Engineer: The target is a Brix domain-containing protein from unclassified Candidatus Micrarchaeota: MALFVTTSRKPSQLTRRVARFLGRVLGKYENRGKHGLAEVASRADAAGYSRLLLVYERKGNPAELSFYEDNWLEPLVLIRGLKEGGEKKKGKGYSVQGPAWARKLFGEGEGENVLIVEKDRLWFEFNGRKIGPELKIKVVEHGTRIE

The starting antibody Fv, with each chain numbered sequentially, is: VH: DVQLQESGPSLVKPSQTLSLTCSVTGDSVTSGRWSWIRKFPGNRLEYMGYVNSNGKTNYNPSLKSRISITRDTSKNQYYLDLNSVTTEDTATYYCANLRNGYWGQGTLVTVSA VL: DIVLTQSPATLSVTPGNSVSLSCRASQSVMNFLHWYQQKSHESPRLLIKAASSLESGIPSRFSGSGSGTDFTLSINSVETEDFGMYFCQQGLGVPFTFGGGTKLEIK

Predicted structure:
């Protein structure tokens, strides 16, 4: 399954960079612009995507990964830290290695990129090498969402 | 221009299966979400379910697995099957793409002995 | 299920006057609130998408506002072709639901 990735409205450059990377690996990225969530969901559906991934921020820093498909999906994934870096070359498609909640949210699939999810962090690999950013995360059931 | 057209019987007996077809022209049933909506006497609208671009379905829980929505991409059609109908299923049935605001003309189905 | 309550049930208006129709949701639907018009013997016609986006081909006298739980459809200077039923619909969460409708009729 592929994800339609975007951000809060008026995102910082850092938040936009993270969302673009996620979109390139996990499916598709589009700028949020002035759109409310309903317009974003409509655009995703028209492009053939059933699930949204939204990168929200606090004070200019990525702070939340939220998933939407016919309602907000659980759990809420908070971003507690970010380490940029990693190699730029990626493969095609992705698979997920991690707990059941991560495979459910990000989708079970096949591909050359591997999303690796641990208790308190996630990152991506291609050919055994880390690509893109690493996110320090906290998973919350029934948490309060930014939007 | 996108057009949706419902077809099927106008009279169904209680306990039988109500089966309707939506024929779509001007767009592909493999793109977007294709729904069935019904309007009861007294102007109450009820969302019944959809089939989406990935073939995934979603059904209103009020229909308690009596409902099935399927599609035939080669004919560009999608279908409603509603099992074990009663007189309370008498309604005007619409096929619709709610996101884009496309609706069929509606077909009245009466459930009566 | 998210309940949408429309008020008033019937609204009588003289053509040329302006009206506002209310839709209240039992919980937040964010901006996933859509407005339809349905005239006798016709299919519903989408007027407003996403609370405030006017659909192509809909006259500019129609406008929508609100977010969360309280929404308003406004018709500025009602015309005779505007009489009929108006429904709100939420698309945030399944099952999608509709309001009970407001009948707009000539005074």
């Amino acid at each position: 399954m592929a994800l339609f990735v975007t951000t809060s409205r008026k995102p910082s450059q850092l938040t936009r960079r993270v969302a673009r990377f996620l979109g390139r690996v996990l499916g598709k990225y589009e700028n949020r612009g002035k759109h409310g969530l309903a317009e974003v969901a409509s655009r995703a559906d028209a492009a053939g995507y059933s699930r949204l991934l939204l990168v929200y921020e606090r004070k200019g820093n990525p702070a939340e990964l939220s998933f939407y498909e016919d309602n907000w999906l659980e759990p809420l994934v908070l971003i507690r830290g970010l380490k940029e870096g990693g190699e730029k070359k990626k493969g095609k498609g992705y698979s997920v290695q991690g707990p059941a909640w991560a495979r459910k949210l990000f989708g079970e699939g096949e591909g050359e990129n591997v999303l690796i999810v641990e208790k308190d962090r996630l990152w991506f690999e291609f050919n055994g090498r880390k690509i893109g950013p690493e996110l320090k995360i906290k998973v919350v059931e029934h948490g309060t969402r930014i939007e | 221009d996108v057009q949706l057209q419902e077809s099927g019987p106008s009279l169904v007996k209680p306990s039988q299966t109500l089966s309707l077809t939506c024929s779509v022209t001007g767009d592909s049933v493999t793109s977007g979400r294709w729904s069935w909506i019904r309007k009861f006497p007294g102007n109450r609208l009820e969302y019944m379910g959809y089939v989406n671009s990935n073939g995934k379905t979603n059904y209103n829980p009020s229909l308690k697995s009596r409902i099935s929505i399927t599609r035939d991409t080669s004919k560009n059609q999608y279908y409603l099957d509603l099992n074990s109908v009663t007189t309370e299923d008498t309604a005007t049935y619409y096929c619709a793409n709610l996101r884009n605001g496309y609706w069929g003309q509606g077909t009245l189905v009466t459930v009566s002995a | 299920d998210i309940v949408l309550t429309q008020s008033p049930a019937t609204l009588s208006v003289t053509p040329g006057n302006s009206v506002s129709l209310s839709c209240r949701a039992s919980q937040s639907v964010m901006n996933f609130l859509h407005w339809y018009q349905q005239k006798s013997h016709e299919s519903p016609r989408l007027l407003i998408k996403a609370a405030s986006s006017l659909e192509s081909g809909i006259p500019s006298r129609f406008s929508g506002s609100g977010s969360g739980t309280d929404f308003t459809l406004s018709i500025n200077s009602v015309e005779t072709e505007d009489f009929g039923m108006y429904f709100c619909q939420q698309g945030l969460g399944v099952p999608f639901t509709f309001g009970g409708g407001t009948k707009l009729e000539i005074k």

Analyst: All structures and effects here are computed predictions, untested by experiment.

Engineer: Using H: and L: for the antibody chains and no prefix for the target, the first candidate is H:Y50V. The tyrosine rests against D70 and hydrogen-bonds to it. What happens?

Analyst: The mutation is predicted to be very harmful. No reliable binding mode emerges, probably because valine lacks both the reach and the hydroxyl to engage that carboxylate.

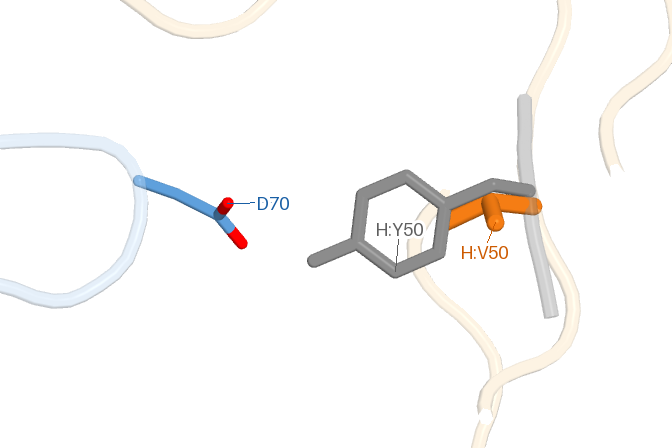
H:Y50V is overlaid on the earlier pose near D70, with the old side chain gray, the new one orange and target residues blue. In every panel, a dashed line is a polar contact in that particular model; a bond that most other predictions lack is treated as absent in the text.

Engineer: What about H:R99Y with L:F96W? The arginine contacts S42 and forms a salt bridge with D45, while L:F96 grazes D70.

Analyst: The calculation strongly disfavors the pair, leaving the complex uncertain. Losing the charge opposite D45 is a plausible cause, though the bulkier tryptophan may contribute.

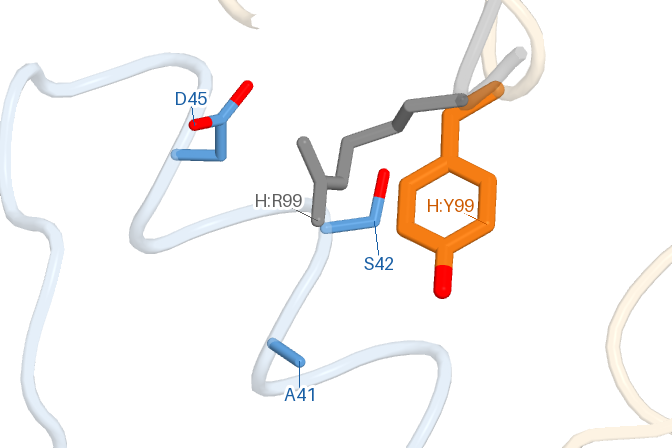
H:R99Y is overlaid on the earlier pose beside A41, S42 and D45.

Engineer: And H:R99H with L:L92V? The leucine lies against Y68 and hydrogen-bonds to it through its backbone.

Analyst: This is predicted to weaken binding greatly, with no dependable placement. Histidine, short and mostly neutral, probably cannot replace the salt bridge, but valine's share is unresolved.

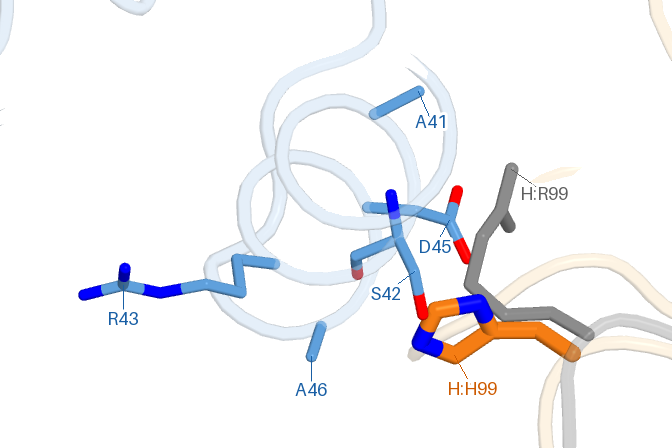
H:R99H is superimposed on the earlier pose near S42, D45 and their helical neighbors.

Engineer: L:G93K adds a side chain where glycine only brushes Y68, D70 and N71. How does it fare?

Analyst: The predicted effect is positive, making this the running best. Lysine settles against N71, and its charge may suit the nearby acidic residues.

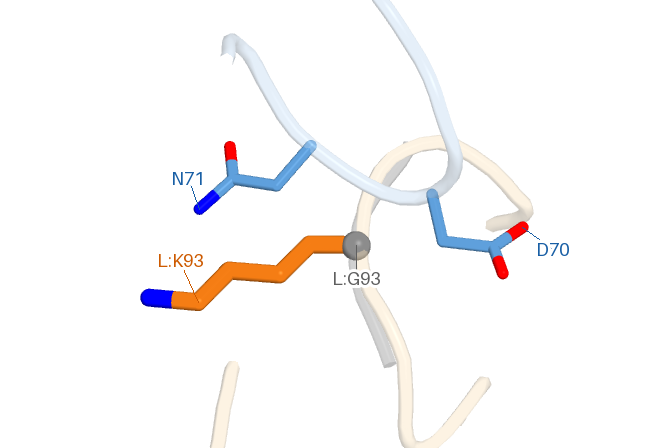
L:G93K is shown with D70 and N71.

Engineer: Next come H:R33Y and L:L92D. The arginine forms salt bridges with D45 and D70, and the leucine is the one against Y68.

Analyst: Together they are predicted to be very harmful, and the binding mode becomes unclear. Removing a positive charge and adding a negative one probably suits this acidic surface poorly.

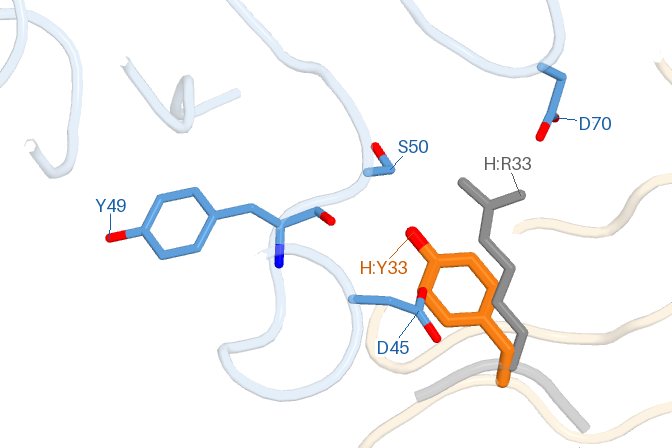
H:R33Y is overlaid on the earlier pose among D45, Y49, S50 and D70.

Engineer: What of H:G32H with L:F96R? The originals make only glancing contact with D45 and D70, respectively.

Analyst: The predicted effect is strongly negative. No trustworthy complex results, and such light contacts do not explain why.

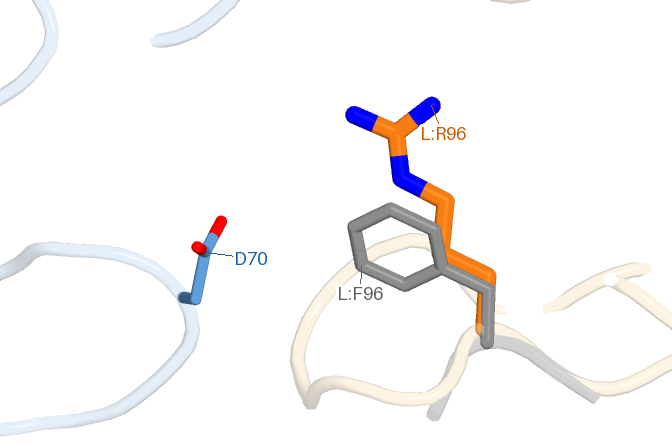
L:F96R is superimposed on the earlier pose beside D70.

Engineer: Consider L:N31D with L:V94T. The asparagine touches G36 and A38, hydrogen-bonding to E39 and the A38 backbone. The valine rests on D70, with a bond between their backbones.

Analyst: This candidate is predicted to strengthen binding and becomes the running best. Aspartate loses the E39 bond but hydrogen-bonds to the backbones of both L37 and A38, plausibly capping the start of that helix. Threonine keeps the D70 contacts. Elsewhere, H:K56 gains a salt bridge with E69 and L:A50 leaves E39. Neither mutation can take sole credit.

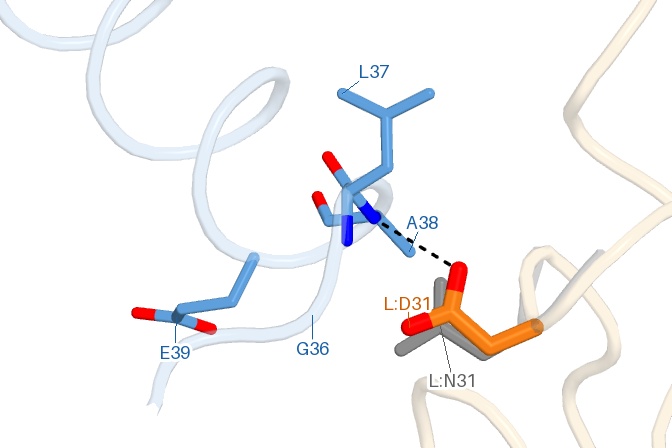
L:N31D is shown with G36, L37, A38 and E39.

Engineer: How about L:M30F, where methionine nestles against L37, W72 and E147?

Analyst: It is heavily disfavored by the calculation, with no convincing placement. A rigid ring may not fit where flexible methionine does.

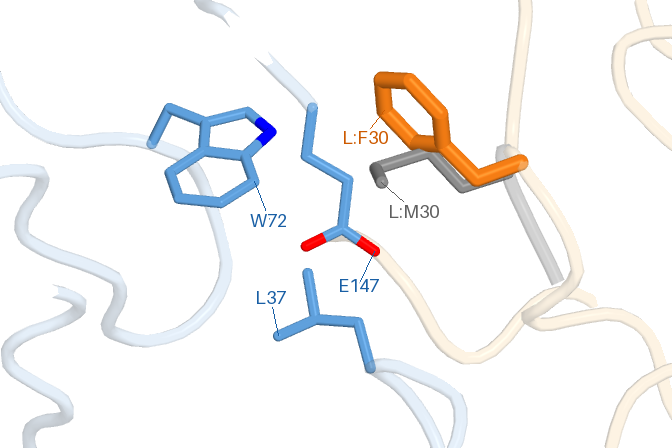
L:M30F is overlaid on the earlier pose among L37, W72 and E147.

Engineer: And L:K93L, replacing the lysine against N71?

Analyst: That is predicted to weaken binding sharply, leaving the geometry uncertain. Since glycine is tolerated, lost charge seems an incomplete explanation. A branched, hydrophobic side chain may be unwelcome beside this polar loop.

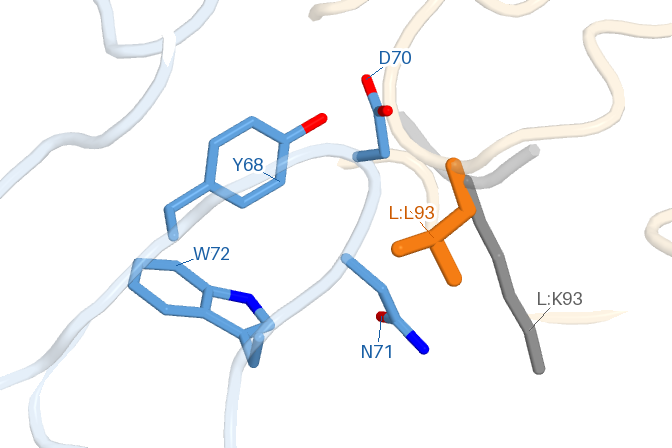
L:K93L is superimposed on the earlier pose near Y68, D70, N71 and W72.

Engineer: Suppose H:R33Y comes with L:G91R. H:R33 bridges D45 and D70, while the glycine just skims Y68.

Analyst: The predicted effect is strongly negative. Tyrosine touches D45 and hydrogen-bonds to the S42 backbone, while the new arginine pairs with D45 and contacts A46. However, the antibody shifts, separating H:R99 from S42, L:M30 from W72 and L:K93 from N71. Relocating the charge apparently cannot preserve the wider fit.

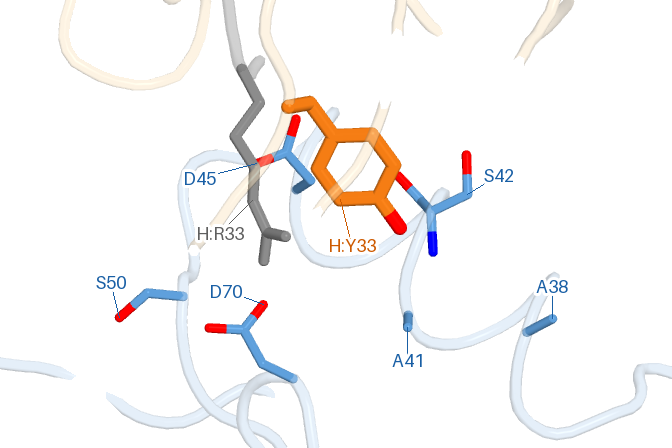
H:R33Y is shown with surrounding residues including S42, D45 and D70.

Engineer: How do H:Y50R and L:D31F fare together? The tyrosine hydrogen-bonds to D70, and the aspartate to the L37 and A38 backbones.

Analyst: They are predicted to be very harmful, and no clear arrangement emerges. Phenylalanine's ring cannot cap the helix, and arginine may fit poorly against D70 despite its charge. Either could be responsible.

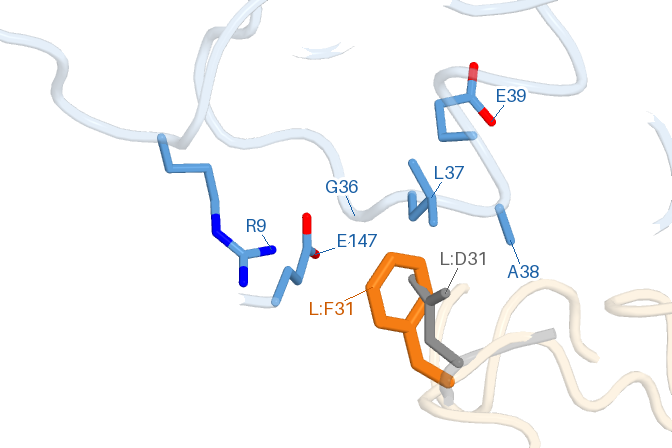
L:D31F is overlaid on the earlier pose near G36, L37, A38 and E39.

Engineer: What about H:N100Q with L:L92F? The asparagine has no consistent target contact, and the leucine still sits against Y68.

Analyst: The pair is favored by the calculation and carries forward as the running best. Glutamine hydrogen-bonds to the side chain and backbone of S42. Phenylalanine keeps the Y68 contacts and adds W72. Meanwhile, H:G32 gains a backbone bond with D45, H:S53 meets G48, and H:N54 bonds to S50. Longer reach and more aromatic surface may both help.

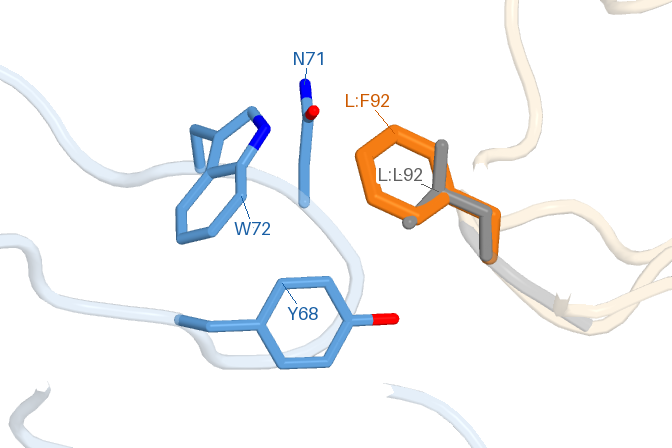
L:L92F is shown with Y68, N71 and W72.

Engineer: And H:G32Y, replacing the glycine whose backbone now bonds to that of D45?

Analyst: It is predicted to be harmless but no improvement, so the running best keeps glycine. Tyrosine lies against D45 and A46, but the backbone bond disappears, along with the salt bridge from H:R33 to D45 and the bond from H:N54 to S50. The gains and losses seem to cancel.

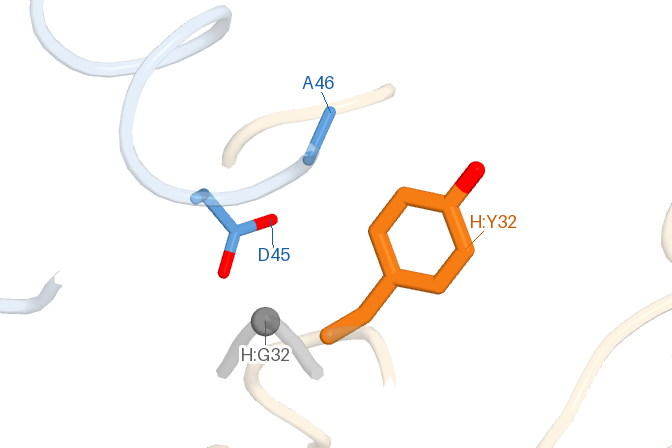
H:G32Y is shown with D45 and A46.

Engineer: What of L:M30F with L:T94V? Methionine now touches W72 and E147, while threonine rests on D70, backbone bonded to backbone.

Analyst: The calculation strongly disfavors this candidate and gives no reliable complex. Phenylalanine is the likelier cause, since it is also disfavored alone, whereas valine is tolerated in earlier designs.

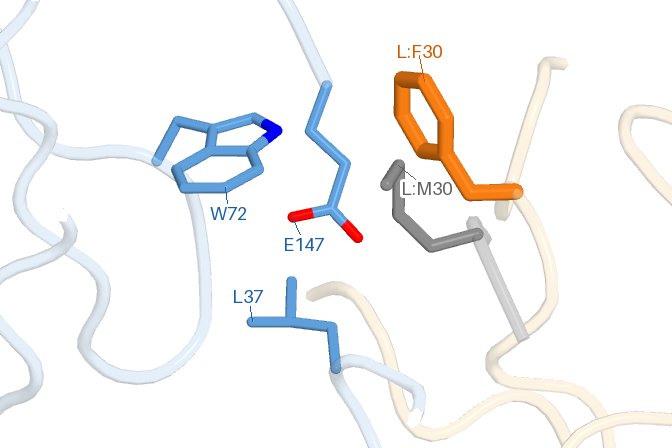
L:M30F is superimposed on the earlier pose beside L37, W72 and E147.

Engineer: Which design is best overall?

Analyst: The one carrying H:N100Q, L:N31D, L:L92F, L:G93K and L:V94T, which is predicted to be far better than the start: VH: DVQLQESGPSLVKPSQTLSLTCSVTGDSVTSGRWSWIRKFPGNRLEYMGYVNSNGKTNYNPSLKSRISITRDTSKNQYYLDLNSVTTEDTATYYCANLRQGYWGQGTLVTVSA VL: DIVLTQSPATLSVTPGNSVSLSCRASQSVMDFLHWYQQKSHESPRLLIKAASSLESGIPSRFSGSGSGTDFTLSINSVETEDFGMYFCQQGFKTPFTFGGGTKLEIK

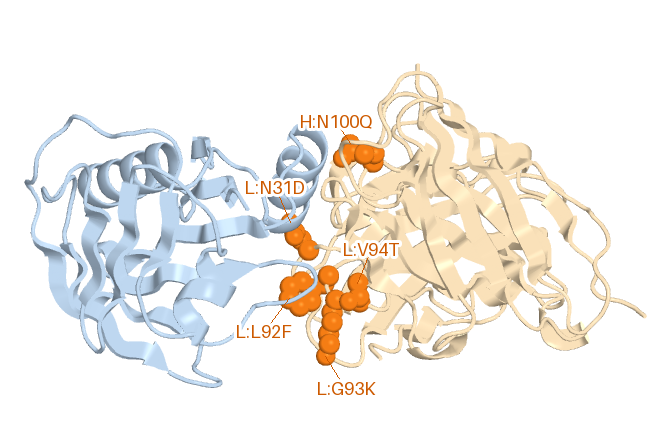
The final complex shows the target in pale blue and the antibody in pale orange, with mutated side chains as orange spheres.

Engineer: What does this target want from a binder?

Analyst: The predictions favor arginines at H:33 and H:99 facing D45 and D70, with H:Y50 donating a hydrogen bond to D70. Nearby, they favor flexible L:M30 and aromatic L:F32 and L:F92 over the patch formed by L37, Y68 and W72, with lysine at L:93 against N71. The preferred polar contacts are L:D31 at the start of the helix, H:Q100 reaching S42 and L:T94 holding the D70 backbone, although these, like L:F92, are supported only as parts of pairs.

The calculation argues against shrinking H:Y50 to valine, or placing phenylalanine at L:30 or leucine at L:93. Every candidate that replaces either central arginine is also strongly disfavored, though each carries a second mutation.